The starting design was a 69-residue minibinder that lay against a C2 domain-containing protein from Hologalegina, making most of its contacts through its third and fourth strands. The structures and binding effects described here all came from computation, and none was measured.

Target sequence: MEARDKPKTLELTVLSAQDIHVNGEPVTTNVFVVVRAESATSHTTPLSTAVNGVHSWNEKFRVELSTYARSVSFEVKYQTASGVRDIGVARIAVSDFLGGSVPETSLQVLSYGLRDWNGLRCGVVNFSVRVVLEEETESGEHVVADGVVTGIPCWWNRGSDGGSV

Starting binder sequence: SVTFTNPDFRITIFRDDDGEIEAQGIITDDDDDDVRKIVIEELPDGSLQVEFFDKDNNLIESARARLPQ

Here is the predicted structure of the unmutated complex.
Amino acid sequence: MEARDKPKTLELTVLSAQDIHVNGEPVTTNVFVVVRAESATSHTTPLSTAVNGVHSWNEKFRVELSTYARSVSFEVKYQTASGVRDIGVARIAVSDFLGGSVPETSLQVLSYGLRDWNGLRCGVVNFSVRVVLEEETESGEHVVADGVVTGIPCWWNRGSDGGSV
Amino acid sequence: SVTFTNPDFRITIFRDDDGEIEAQGIITDDDDDDVRKIVIEELPDGSLQVEFFDKDNNLIESARARLPQ
């Protein structure tokens, strides 16, 4: 496990979750996610309603990661008339997205199973993460060619033909 | 935008209003051989390198793509 020599700021986006259930029953409304990086500070998404079994938030947070933090947690909950109820938690080792050979400023999309208090699977959460460098990333605009790739790798199920090499 | 789809995931990569590369979608977490992590890197020529990894950081597949304007 690599030790960090200074704190980092993460751009973390809670993207979506699927298969969210309690005692085998889907939870389709009023679901939200609380993100923590081993800190009293937390970040909370708005409430969601599932569409085709998928909760989507696409909610971006700036999450401070102290030098000693080893994990980021996603606590998934839902609001009822009688209050907030817990669904499950995913705890992600920081080493899963930091400290490897991949540039930290690359965007990484990750998926983790949620576990309830009995240790049973209760859904899946998806998020993206990028490290923000200490000197603010400049806003330089890439003049991107508008080329459209006509070739698509054969393992893709065709959703769009905008890919390029 | 560019969408990568198979039975295990549907991920759309796009450029937001500030010009940053972003992603949306889902990854199914069904077993150990499935994709767990997707790494998206913008290369100096403006294209994207997209790499797909399992839970053990083994590279499963890679692709090069370019976002339409």

The binder's fourth strand paired backbone to backbone with target Leu107, Val109 and Ser111, while its third crossed target Ser16, Gln18, Asn58 and Asn126. Acidic binder residues formed salt bridges with target Lys60, Arg121 and Arg130. Each candidate carried binder mutations and was compared with the parent sequence, the best design up to that point.

The predicted binding outcome for threonine in place of Ser1, serine in place of Ile26 and tyrosine in place of Gln69 was a large loss. Ile26 had packed against target Val54, whereas the small, polar serine only grazed the target, and the pose shifted. Neither terminal position made steady contact, so the lost packing was the likeliest cause.

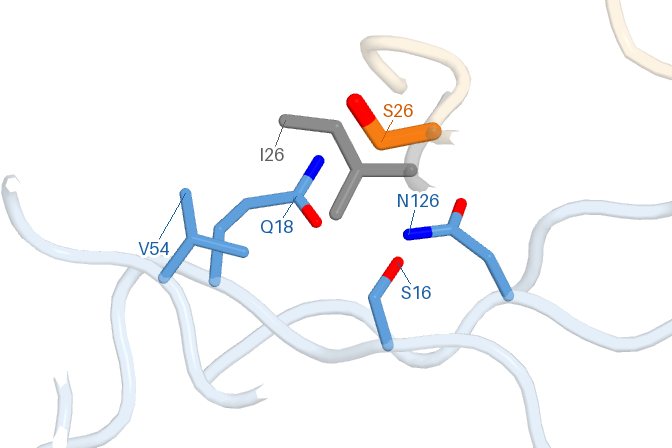
Serine in place of Ile26 near target Ser16, Gln18, Val54 and Asn126, with the old side chain gray, the new one orange and target residues blue. The close-ups each come from a single predicted structure, whose polar contacts are dashed; the description keeps to bonds found in a majority of the models.

With leucine in place of Asp29, glutamate in place of Asp33 and histidine in place of Val35, the model indicated improved binding. Leu29 gave up a salt bridge to target Arg121 but packed on target Ser111 and Tyr112 as well as Val124. His35 also met that tyrosine, and Glu33 made a backbone hydrogen bond with the arginine; neither position had made steady contact before. In the shifted pose, binder Asp34 engaged target Gly113 and Arg115. Covering the aromatic ring plausibly helped, though no mutation could be credited alone. This candidate became the parent sequence.

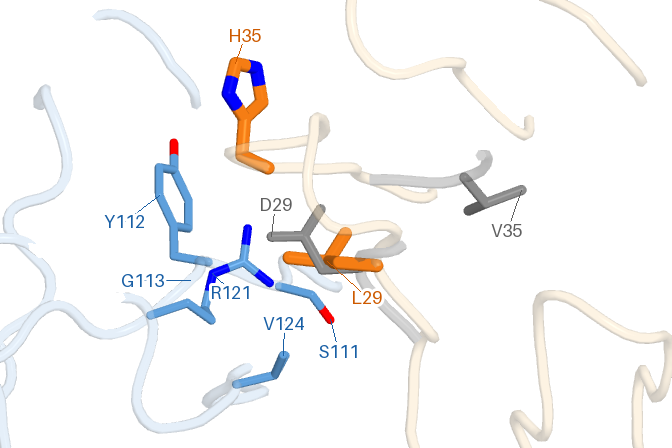
Leucine in place of Asp29 and histidine in place of Val35, with target Ser111, Tyr112 and Val124.

Glutamine in place of Phe4, arginine in place of Lys37 and lysine in place of Ala63 were expected to lower affinity sharply. The pose moved: Gln4 left target Trp156 for Arg91 and Ala93, and Arg37 left target Asp96 and Leu110 for Ile152. Phe4 may have been needed to support the binder's fold.

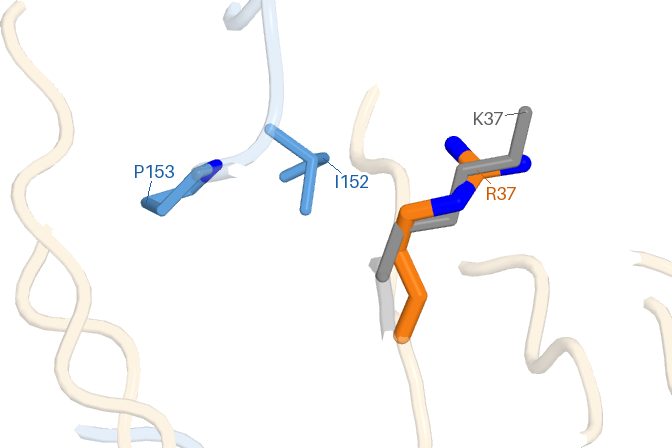
Arginine in place of Lys37 near target Ile152 and Pro153, with the old binder laid onto the new pose.

Introduced into the parent sequence, phenylalanine in place of Asp34, glycine in place of Ile40 and isoleucine in place of Gln69 produced a large predicted loss. Backbone bonds survived, but Phe34 could not form the salt bridge to target Arg115, and Gly40 had no side chain to pack on target Leu107. Either loss could have shifted the pose.

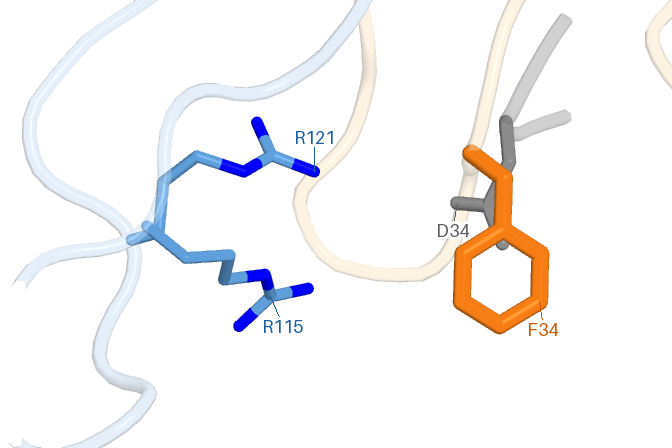
Phenylalanine in place of Asp34, with target Arg115 and Arg121.

The computed outcome for aspartate in place of Thr5, glutamate in place of Asp34 and valine in place of Ile38 was a gain. Glu34 kept its bonds to target Gly113 and Arg115, Val38 stayed paired with target Val109, and Asp5 made no steady contact. Binder Lys37 even lost its hydrogen bond to target Asp96, so the contacts did not explain the gain. All three mutations were carried forward into the new parent sequence.

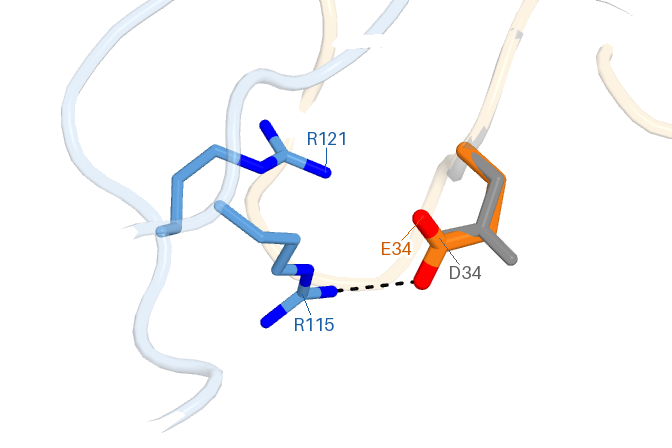
Glutamate in place of Asp34, with target Arg115 and Arg121.

For valine in place of Glu22, tyrosine in place of Asp30 and glutamine in place of Glu41, modelled binding was essentially unaltered. Val22 lost salt bridges to target Lys60 and Arg130 but also removed a like charge near target Glu11, perhaps an even trade. The other two positions stayed peripheral, and the parent was kept.

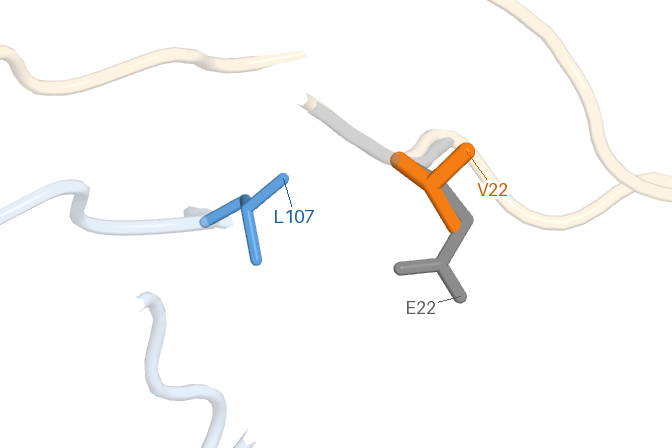
Valine in place of Glu22 near target Leu107, with the old binder laid onto the new pose.

Aspartate in place of Glu34, lysine in place of Arg36 and tyrosine in place of Val39 were expected to leave affinity intact. The first two preserved their charges and contacts. Tyr39 kept its packing on target Val102 and Gln108 and added a hydrogen bond to Ser106, without the candidate displacing the parent.

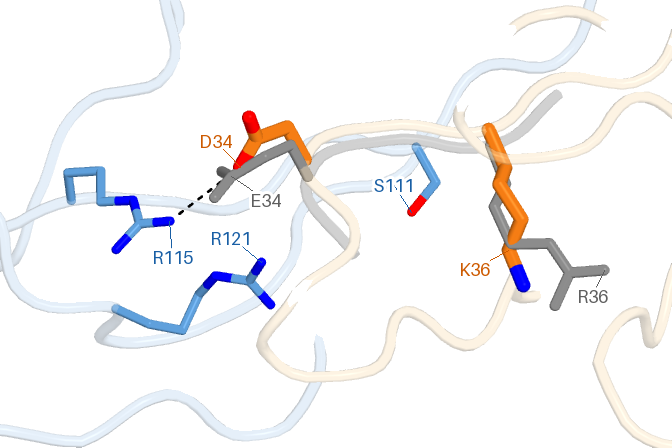
Aspartate in place of Glu34 and lysine in place of Arg36, with target Ser111, Arg115 and Arg121.

Tryptophan in place of Gln24, methionine in place of His35 and phenylalanine in place of Ile40 together produced a large loss in predicted binding. The binder could not be placed reliably. The original residues had rested on target Asn58, Tyr112 and Leu107 respectively, and the two new aromatics may have been too bulky.

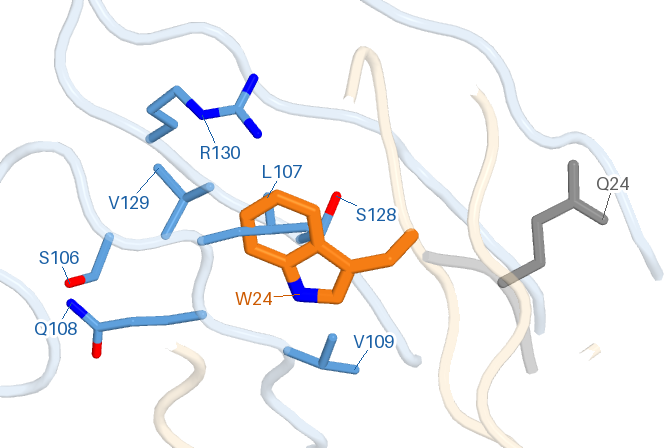
Tryptophan in place of Gln24, laid onto the earlier pose near target Leu107, Val109 and Ser128.

The predicted result of leucine in place of Glu20, glutamine in place of His35 and isoleucine in place of Val38 was a wash. Gln35 still packed on target Tyr112, and Ile38 retained the strand pairing. Leu20 lost the salt bridge to target Arg130, suggesting that this bridge was dispensable. The parent stood.

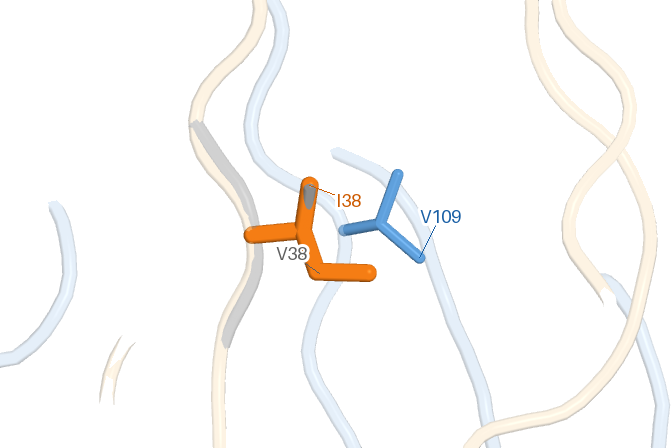
Isoleucine in place of Val38 beside target Val109, with the old binder laid onto the new pose.

With tyrosine in place of Leu29, isoleucine in place of His35 and phenylalanine in place of Lys37, modelled binding was severely impaired. Phe37 still touched target Leu110, but both Tyr29 and Ile35 lost target Tyr112, and binder Ile27 lost two backbone hydrogen bonds. Tyrosine may not have fitted where leucine had.

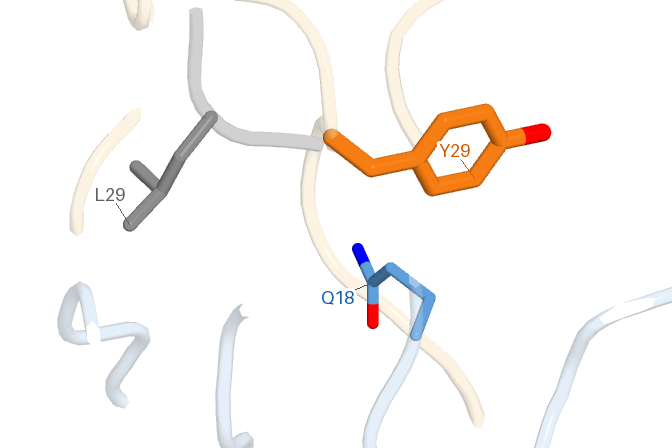
Tyrosine in place of Leu29 near target Gln18, with the old binder laid onto the new pose.

Histidine in place of Ala23, glutamine in place of Ile27 and glutamine in place of Asp31 were expected to lower affinity greatly. Gln27 hydrogen-bonded to target Ser111 but gave up isoleucine's packing on Val109 and Leu110, probably a poor trade on a nonpolar surface. Gln31 held its contact. His23 pressed against target Leu15 and Val109, and may have pushed binder Gln24 off target Asn58.

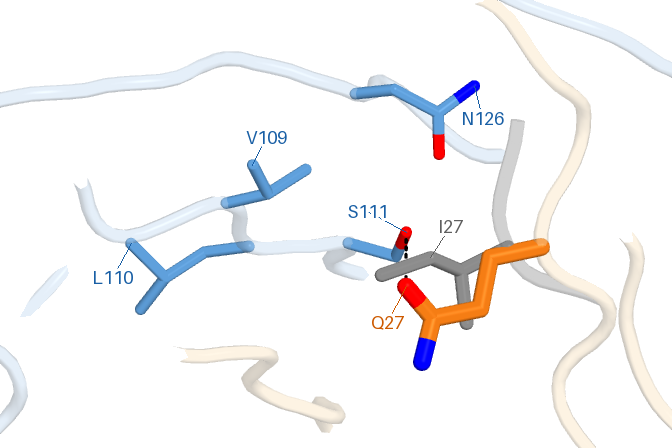
Glutamine in place of Ile27, with target Val109, Leu110, Ser111 and Asn126.

Introducing phenylalanine in place of Gln24, arginine in place of Leu29 and aspartate in place of Glu41 produced a large computed loss, with no dependable pose. Position 41 had been marginal, so suspicion fell on the added bulk at 24 and on a charge replacing leucine's packing against target Tyr112 and Val124.

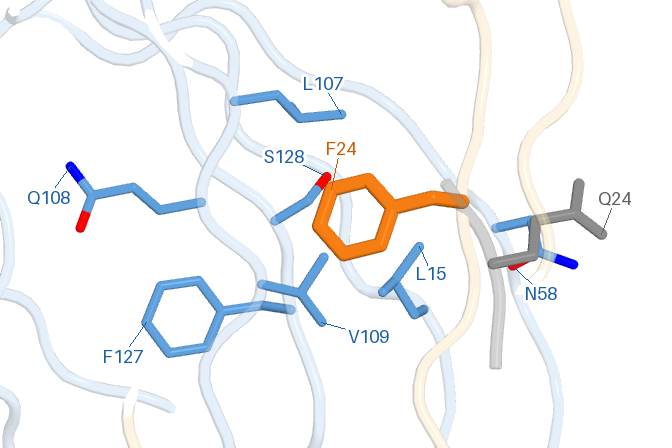
Phenylalanine in place of Gln24, laid onto the earlier pose near target Leu15, Asn58 and Val109.

The predicted outcome for aspartate in place of Glu33, arginine in place of Lys37 and phenylalanine in place of Glu41 was a wash, leaving the parent unchanged. Asp33 kept its bond to target Arg121, and Phe41 gained packing on target Pro103 and Ser106. Arg37 stayed on target Leu110 and added a hydrogen bond to Gln108, so arginine alone probably had not caused the earlier change of pose.

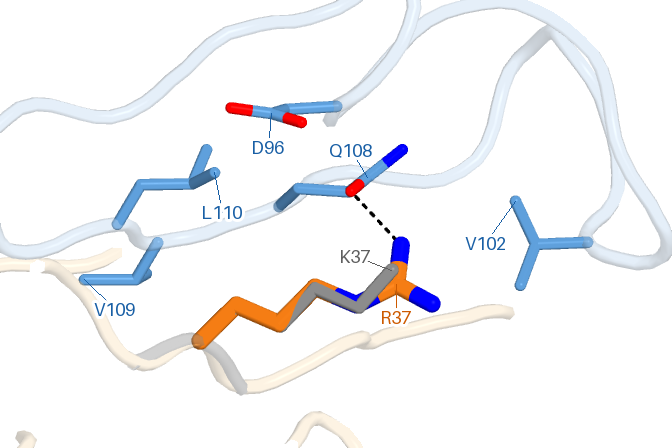
Arginine in place of Lys37, with target Asp96, Gln108 and Leu110.

For lysine in place of Ile11, alanine in place of Glu20 and methionine in place of Ile27, the model indicated greatly impaired binding and no settled pose. Ile11 had only brushed target Val109, so a charge there may have disturbed the binder's core. Flexible methionine may also have packed less well than branched Ile27.

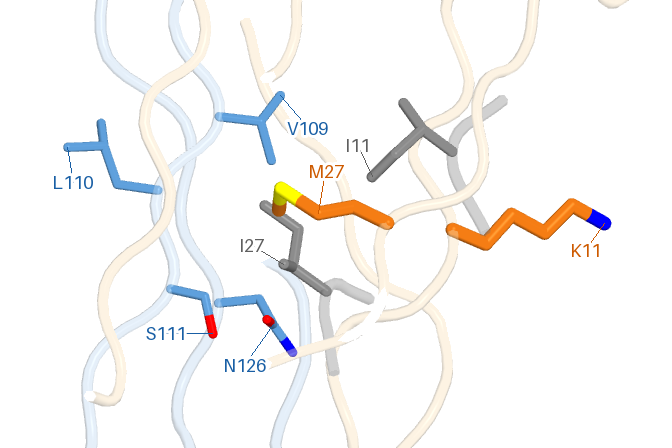
Methionine in place of Ile27 and lysine in place of Ile11, laid onto the earlier pose near target Val109, Leu110 and Ser111.

Asparagine in place of Asp31, glutamine in place of Glu33 and aspartate in place of Arg36 were expected to lower affinity. All three kept their backbone bonds, but binder Ile26 and Leu29 lost some packing. Neutralizing two acids near target Arg121, or reversing the charge at 36, might have contributed.

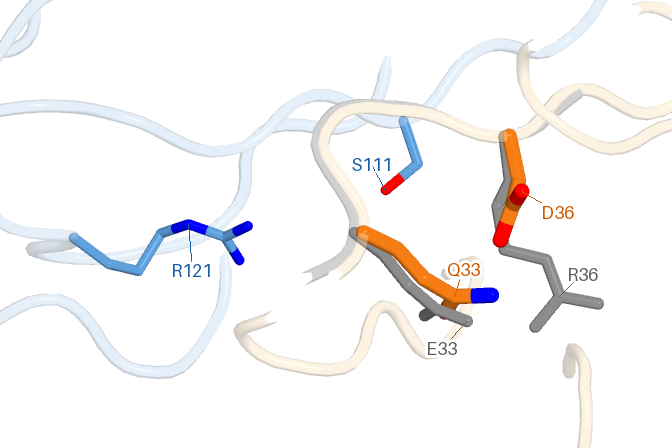
Aspartate in place of Arg36 and glutamine in place of Glu33 near target Ser111 and Arg121, with the old binder laid onto the new pose.

Introduced into the parent, glutamate in place of Asp31, glutamine in place of His35 and isoleucine in place of Val38 produced no net change in predicted binding. Glu31 lost its backbone bond to target Arg121, while Gln35 and Ile38 again preserved the contacts with target Tyr112 and Val109. The parent was retained.

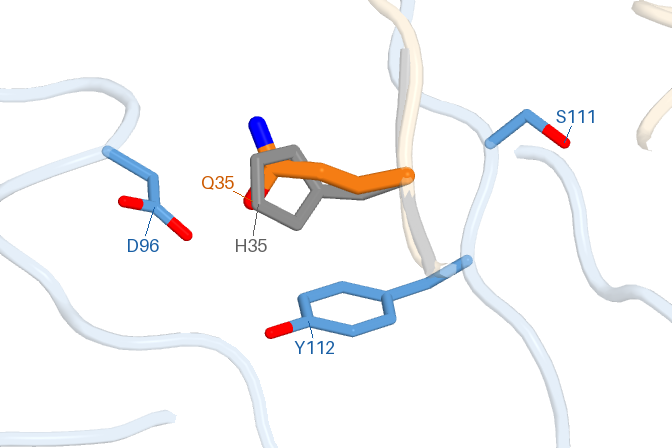
Glutamine in place of His35, with target Asp96, Ser111 and Tyr112.

The computed outcome for tyrosine in place of Glu20, leucine in place of Ala23 and glutamate in place of Lys37 was a large loss. Tyr20 traded its salt bridge to target Arg130 for packing, and binder Ile21 lost its bond to that arginine. Leu23 filled space by target Leu15 and Val109, perhaps too much. Glu37 stayed on target Leu110 but may have been repelled by nearby Asp96.

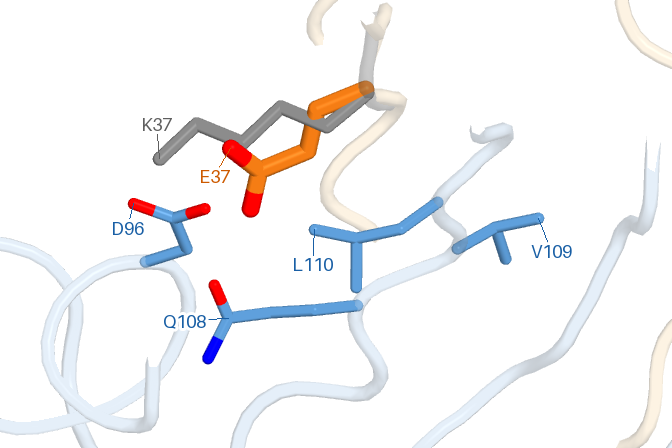
Glutamate in place of Lys37, with target Asp96, Gln108 and Leu110.

With isoleucine in place of Glu20, leucine in place of Gln24 and methionine in place of Lys37, modelled binding was far weaker and no reliable pose emerged. Since leucine had been tolerated at 20, the likelier causes were losing glutamine beside target Asn58 or the positive charge near target Asp96.

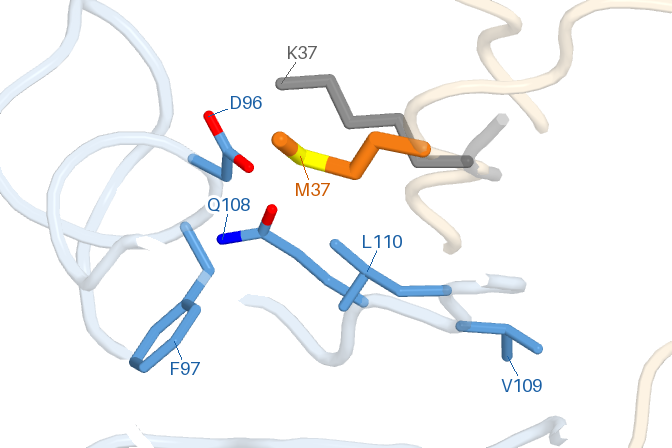
Methionine in place of Lys37, laid onto the earlier pose near target Asp96, Gln108 and Leu110.

Lysine in place of Gly25, aspartate in place of Glu34 and leucine in place of His35 were expected to lower affinity steeply, and the pose was uncertain. Aspartate had already been tolerated at 34. Gly25, whose backbone bonded to target Ser16, may have left no room for a side chain, or leucine may have suited target Tyr112 poorly.

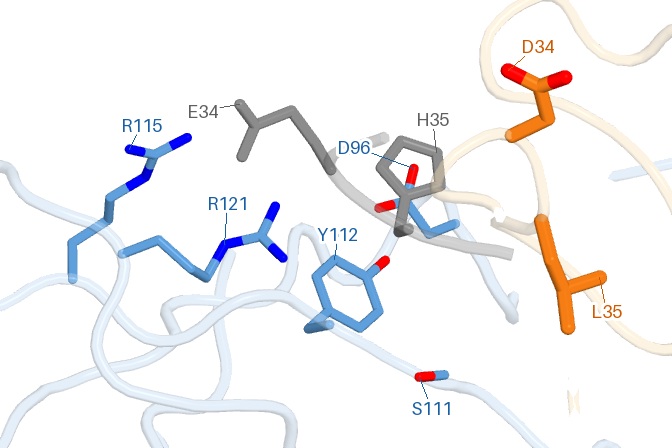
Aspartate in place of Glu34 and leucine in place of His35, laid onto the earlier pose near target Tyr112 and Arg115.

The best design overall carried Asp5, Leu29, Glu33, Glu34, His35 and Val38. It had a confidently modelled interface and was predicted to bind better than the start.

Final binder sequence: SVTFDNPDFRITIFRDDDGEIEAQGIITLDDDEEHRKVVIEELPDGSLQVEFFDKDNNLIESARARLPQ

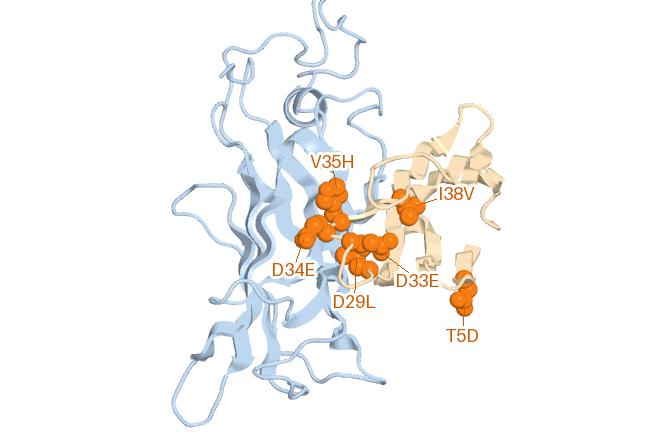
The whole final complex, with the target pale blue, the binder pale orange and side chains that differ from the start as orange spheres.

Because mutations came in groups, the preferences at single positions remained inferences. The predictions favored a binder strand, residues 36 to 40, paired with target Leu107 to Ser111, with isoleucine or valine at 38 and isoleucine at 40. They favored aliphatic side chains at binder 26, 27 and 29, with Ile27 on target Val109 and Leu110, and Leu29 joining histidine or glutamine at 35 on target Tyr112. Charge appeared most useful as an acid at binder 34, facing target Arg115, and lysine or arginine at 37, near target Asp96. The salt bridges from binder 20 and 22 could each be spared, and 39 and 41 accepted aromatics.

The predictions argued against enlarging binder Ala23 or Gly25, putting hydrophobic residues at 24, and replacing Phe4 or Ile11 with polar ones. They also disfavored candidates that altered Ile26, Ile27, Leu29 or Ile40, or removed the positive charge at 36 or 37.